# Reshaping a minibinder for a phage head-tail connector

The target, a head-tail connector from an unclassified Caudoviricetes phage: MWKPIKARQMTTAATLQIPTTQNVQGVRVKSFIDSVNVMCNWAAMGGTEYTQNGIIIVQDTAQIVTWYNPNITSGCRLKRGDGAIYEIIGEPENIEMRNMLMSFKVQRIKGGA

The starting design, a 75-residue helical minibinder: DEILVLQSNLMSELVPLLKKGKSMKTLKNVVRKYKNLMSKKGRKMAKEYMRRAQDMFEDYLSDEEWEELIDEIDQ

Predicted structure:
Amino acid sequence: MWKPIKARQMTTAATLQIPTTQNVQGVRVKSFIDSVNVMCNWAAMGGTEYTQNGIIIVQDTAQIVTWYNPNITSGCRLKRGDGAIYEIIGEPENIEMRNMLMSFKVQRIKGGA
Amino acid sequence: DEILVLQSNLMSELVPLLKKGKSMKTLKNVVRKYKNLMSKKGRKMAKEYMRRAQDMFEDYLSDEEWEELIDEIDQ
């Protein structure tokens, strides 16, 4: 079921980071470049807990809704204003194939860049 | 694909200005900036996109004010 989001719910500013590969002294190095600002709805999923091998693991994940941009793909990252870097999990969805809004999950990574 | 990126960037630039209560003049300047990057065909697509987005912006602008922004694409 599709539910239209309101523009006022797009409260989070993040920088889209696009992957690039550079050749440094004969070695391929993956890096990211900052692209455009993305205003999005950032729905934190809370400290999602699950058990793996008897250990409770808490993840920093969020569901994102934003304006459809075909440059936002599974290899991209979002950098928040506080410096936190999140990677996109899975394939972004073009909501109802309307080219209006898109949705995807992100997960925080360490070290960024 | 280029027009889809420009449309997305336009919306992401308008949102914070709307949250700050910026004037119609300021909002129109942003629309004009983006329309100047668009082809004639792209401007037609952008007008349709903005019309489809009207309800998403109803908490910020009246229908008349939103139509003023759309008309800026033709200026």

The binder meets the target with two helices. Helix 1 lies across the target's W67, its Y68–N71 loop and the strand carrying M39. Helix 3 covers the target's R98–L101 stretch and reaches its K6, A7 and R8.

Every structure and binding effect here is computed, not measured. Each step applies mutations to the running best, which is replaced only when a variant is predicted to beat it.

## The two helices around W67

Step 1 is L4G+M11L+R52V, and the predicted interaction with the target suffers badly. In the starting design, L4 touches the target's Y68, P70 and N99, M11 rests on its W67, and R52 hydrogen-bonds to its R98 backbone. The variant cannot be placed reliably. Glycine removes a side chain and tends to loosen helices, but any of these mutations could be responsible.

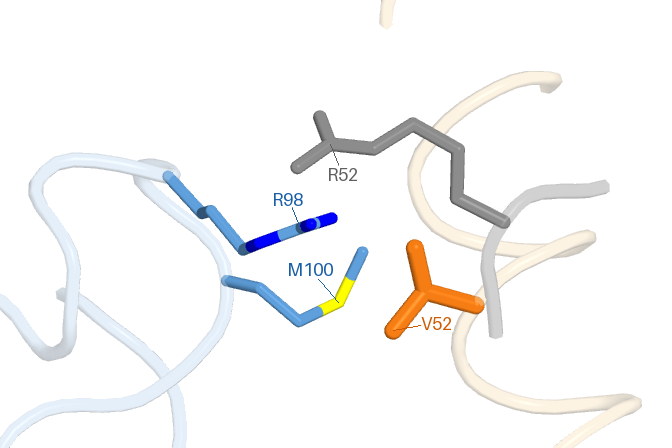
R52V beside the target's R98 and M100, overlaid on the earlier pose, with the old side chain gray, the new one orange and target residues blue. Each close-up shows one of several predicted models, with close polar atoms joined by dashes; the text counts only contacts that most of the models share.

Step 2 is V15D+R52E+E58N. In silico, affinity declines relative to the running best. The new contacts look reasonable: D15 hydrogen-bonds to the target's W67, and E52 turns a like-charge pairing with its R98 into a salt bridge. However, N58 trades a salt bridge to the target's K6 for a hydrogen bond, and the start of helix 1 loses some contact. Placing aspartate against the target's greasy M39 may also be costly.

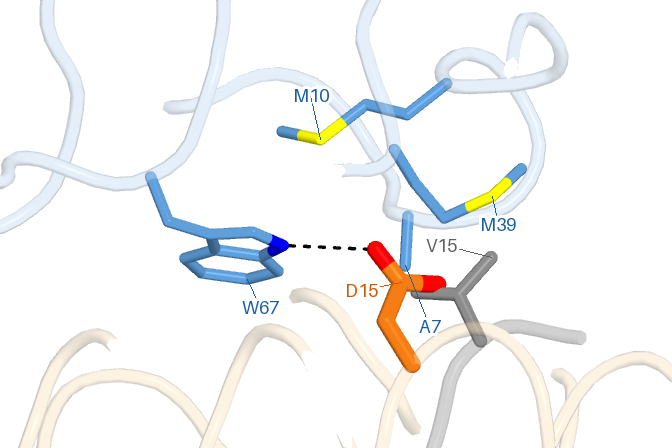
V15D among the target's A7, M10, M39 and W67.

With step 3, V5I+F57N+E58D, the binder is expected to bind much less tightly. Originally, V5 touches the target's P70, F57 covers its A7 and W67, and E58 pairs with its K6. No dependable pose emerges. Swapping a hydrophobic ring for polar asparagine is a plausible cause, though it is not tested alone.

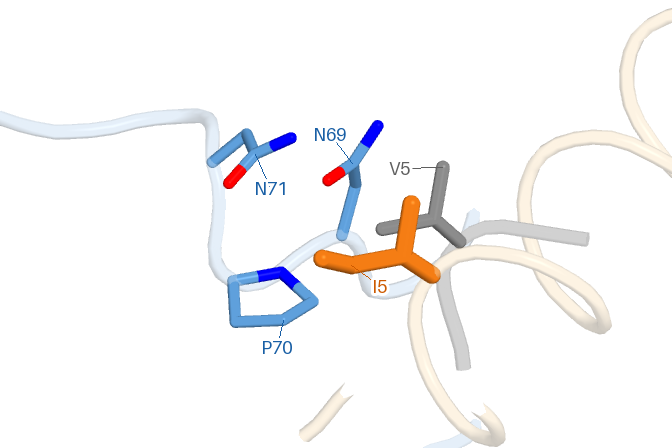
V5I next to the target's N69, P70 and N71.

In step 4, S8T, the modelled interaction suffers heavily. The binder's S8 sits against the target's W67 and N69 and hydrogen-bonds to the W67 backbone. Threonine bonds to the target's Y68 backbone instead, while the binder's L4, V5 and P16 all lose contact with former partners. The spot seems too tight for an extra methyl group.

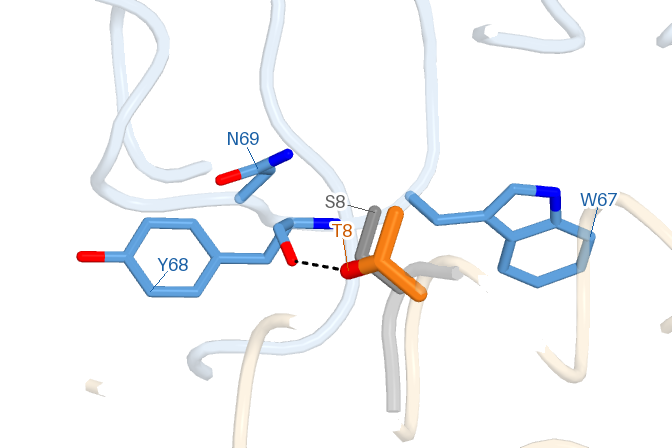
S8T against the target's W67, Y68 and N69.

## The M100 patch and the Y68–P70 loop

Step 5 is Y49S, and computed affinity falls far below the running best. The binder's Y49 lays its ring on the target's M100, and with serine there the complex has no trustworthy arrangement. Methionine pairs well with aromatic rings, and a short polar side chain probably cannot replace that surface.

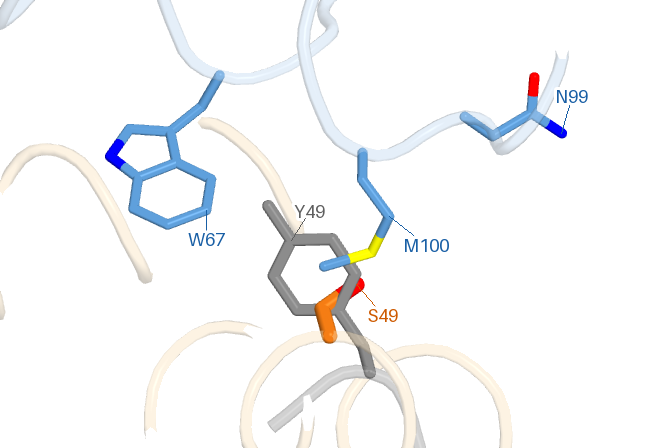
Y49S near the target's W67, N99 and M100.

Step 6, S8M+S12H+E58K, is expected to loosen binding sharply. The binder's S8 and S12 normally hydrogen-bond to the target backbone at W67 and M39. Both become bulkier, while a lysine replaces the partner of the target's positive K6. The pose is too uncertain to tell crowding from repulsion.

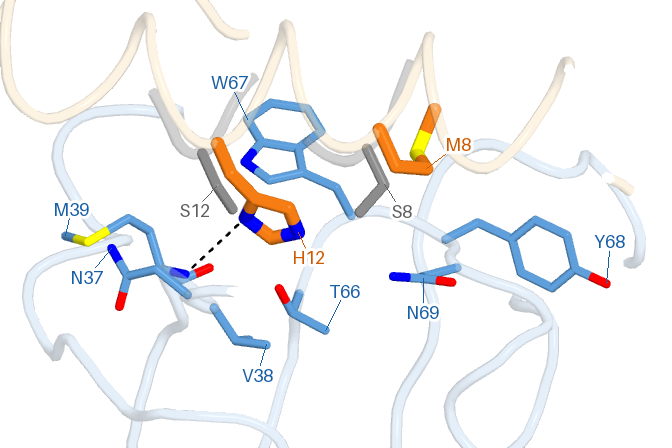
S12H and S8M by the target's N37–M39 and T66–N69 segments.

In step 7, L4A+S8A+D59F, the predicted interaction is essentially unaffected. The binder's A4 still touches the target's Y68 and P70 but misses N99. Its A8 stays against the target's W67 and N69 without a hydrogen bond, and F59 touches the target's R8 without the old salt bridge. Either these losses matter little, or a gain offsets them.

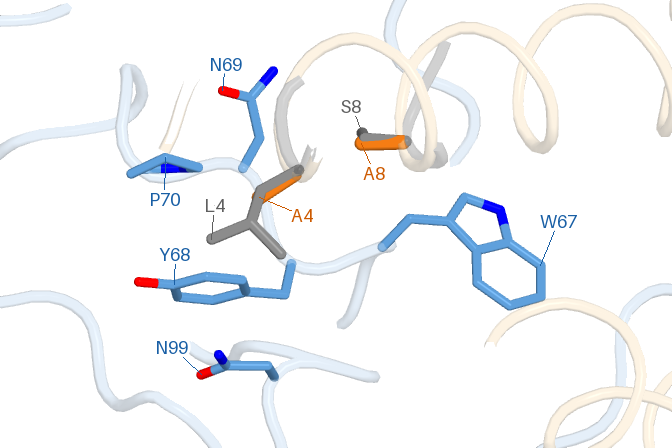
S8A and L4A along the target's W67–P70 segment and N99.

Step 8 is Y49M, and affinity in silico drops steeply. Methionine still reaches the target's M100, but the binder's M56 loses that contact, and its D1 and S8 lose packing against the target's P70 and W67. Hydrophobicity alone appears insufficient at position 49, so the ring's shape may matter.

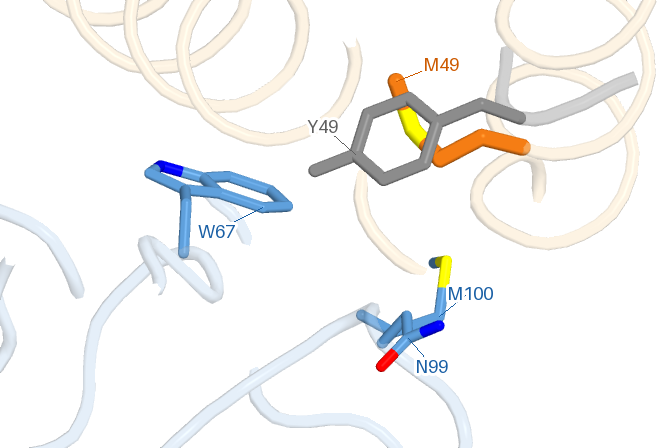
Y49M near the target's W67, N99 and M100.

With step 9, D1L+Y49L+R52E, much weaker binding is expected. The original residues touch the target's P70 (D1) and M100 (Y49 and R52), and the variant finds no convincing placement. Losing the ring could be enough to explain this, although the other mutations may contribute.

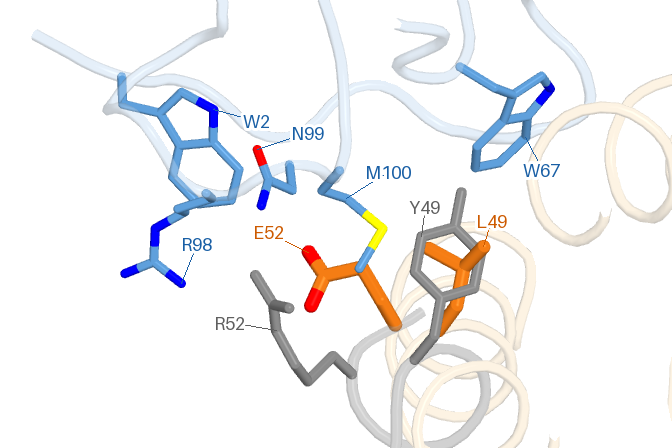
R52E and Y49L overlaid on the earlier pose, near the target's W67, R98, N99 and M100.

In step 10, L4I, the modelled interaction suffers. Isoleucine keeps the target's Y68 and P70 but misses N99, and the binder's M56 loses touch with the target's I5. Alanine also missed N99 in step 7, with no net cost, so isoleucine's branch near the backbone may be the real trouble.

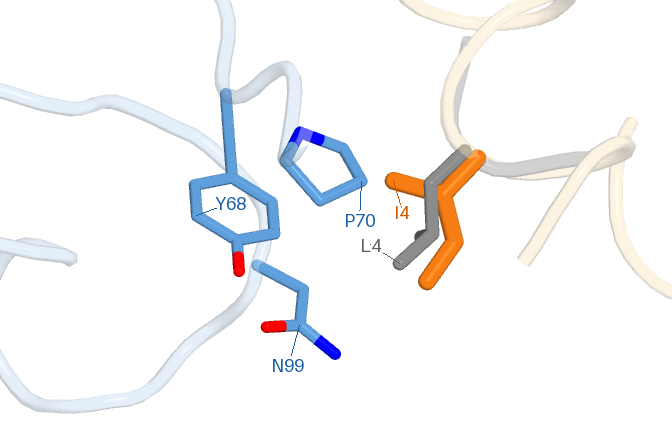
L4I between the target's Y68, P70 and N99.

Step 11 is L4T+Y49L+A53L, and computed affinity declines drastically. A branched, polar residue replaces the leucine at the target's Y68–P70 loop, while both the ring and the small alanine facing its M100 become leucines. Without a reliable pose, these effects cannot be separated.

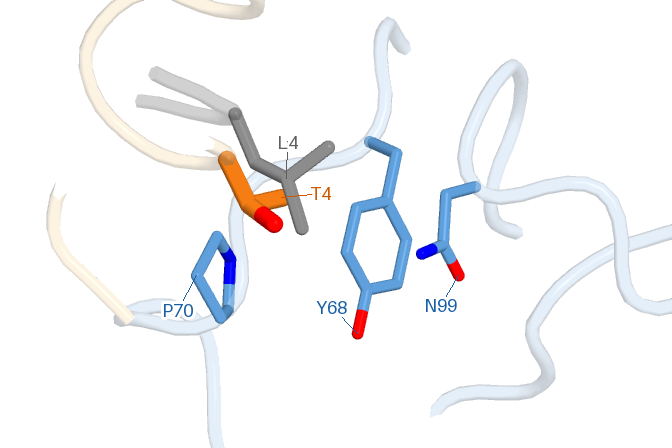
L4T by the target's Y68, P70 and N99.

With step 12, Y49T, the binder is expected to hold on far less tightly. As with serine, the ring over the target's M100 is gone and the binder has no well-defined position. Threonine's extra methyl is apparently no substitute.

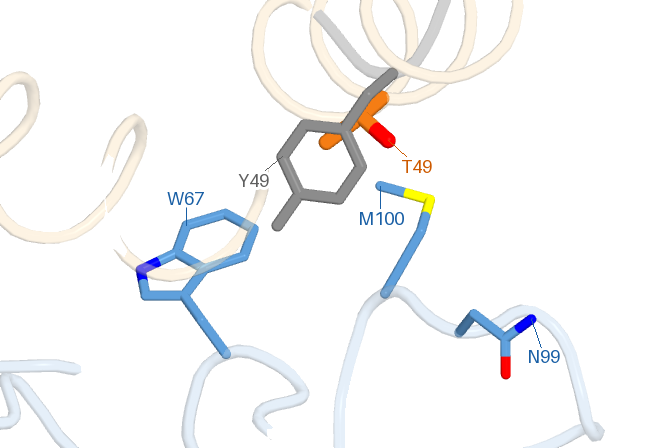
Y49T near the target's W67, N99 and M100.

Step 13 is S8A+Y49H+D59E, and the predicted interaction benefits. The binder's A8 fits against the target's W67 and N69, and H49 keeps an aromatic ring on its M100. The longer E59 retains the salt bridge to the target's R8 and also reaches its K6. Helix 1 gains contact too, with V5 meeting the target's N69 and V15 its W67. No single mutation can take the credit, and the trio carries forward as the new running best.

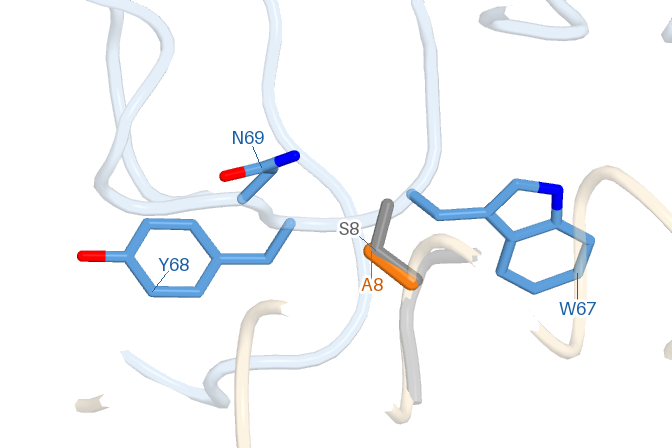
S8A against the target's W67, Y68 and N69.

## The K6–R8 edge and the M39 strand

Step 14 is Y60F, and affinity in silico is on par with the running best. Phenylalanine touches the target's A7 and R8 just as tyrosine does, suggesting that the hydroxyl adds little. Y60 stays.

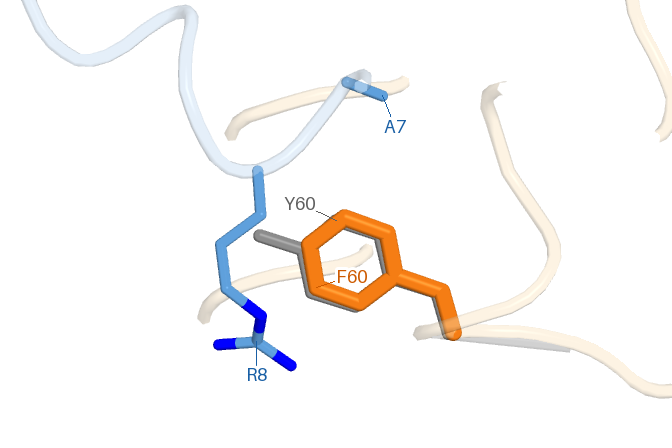
Y60F beside the target's A7 and R8.

With step 15, E59F, the binder is expected to bind about as tightly. The ring lies against the target's R8, giving up the salt bridge and the contact with its K6, and the binder's V15 loses the target's W67. As step 7 hinted, this position seems not to need a charge. E59 stays.

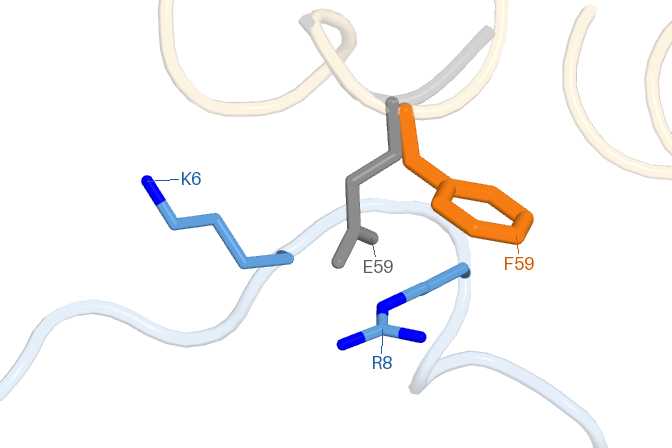
E59F beside the target's K6 and R8.

In step 16, P16A, the modelled interaction benefits. Alanine keeps proline's contact with the target's M39, while the binder's S12 gains the target's V38 and its K19 reaches the target's T11. The E59 salt bridge disappears. Proline lacks the backbone NH that a helix uses for hydrogen bonding, so alanine may let helix 1 settle more evenly. The mutation is kept.

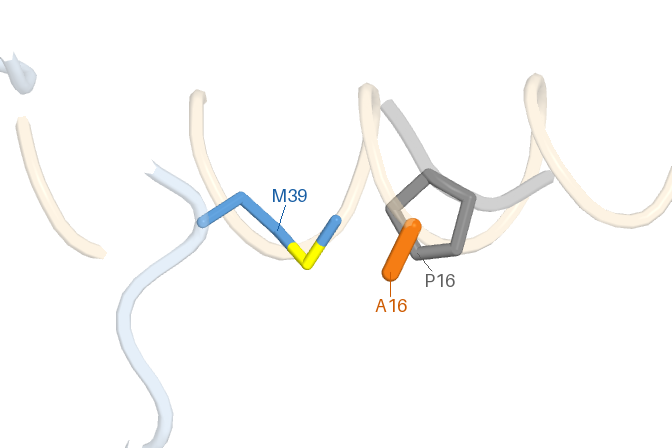
P16A next to the target's M39.

## The whole interface

The best design carries S8A+P16A+Y49H+D59E. It has a confidently modelled interface and is predicted to bind far better than the start.

Its sequence: DEILVLQANLMSELVALLKKGKSMKTLKNVVRKYKNLMSKKGRKMAKEHMRRAQDMFEEYLSDEEWEELIDEIDQ

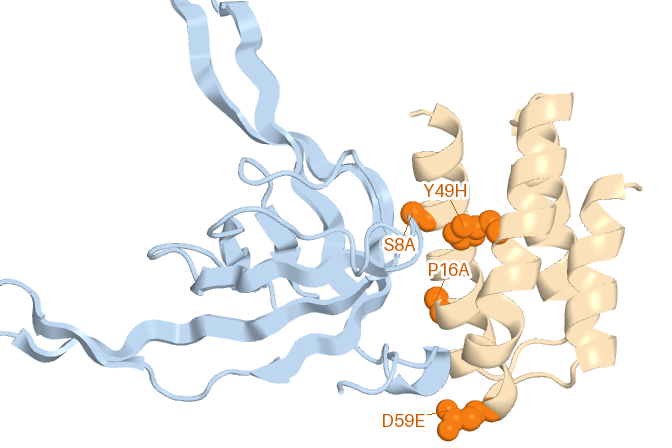
The final complex, with the target pale blue, the binder pale orange and side chains that differ from the start as orange spheres.

The predictions favor a mostly hydrophobic cover for the target's W67, supplied by the binder's A8, M11, V15, M56 and F57. Position 8 does best small, and position 49 wants a ring, tyrosine or histidine, against the target's M100. Leucine suits position 4 at the target's Y68–P70 loop, and alanine suits position 16 beside its M39.

The binder's S12 and R52 hydrogen-bond to the target backbone, and E58 pairs with the target's K6, though none is tested alone. Near the target's R8, position 59 accepts an acid or a ring, and position 60 takes tyrosine or phenylalanine.

The predictions argue against anything larger than serine at binder position 8, branching near the backbone at 4, proline at 16 and non-aromatic side chains at 49.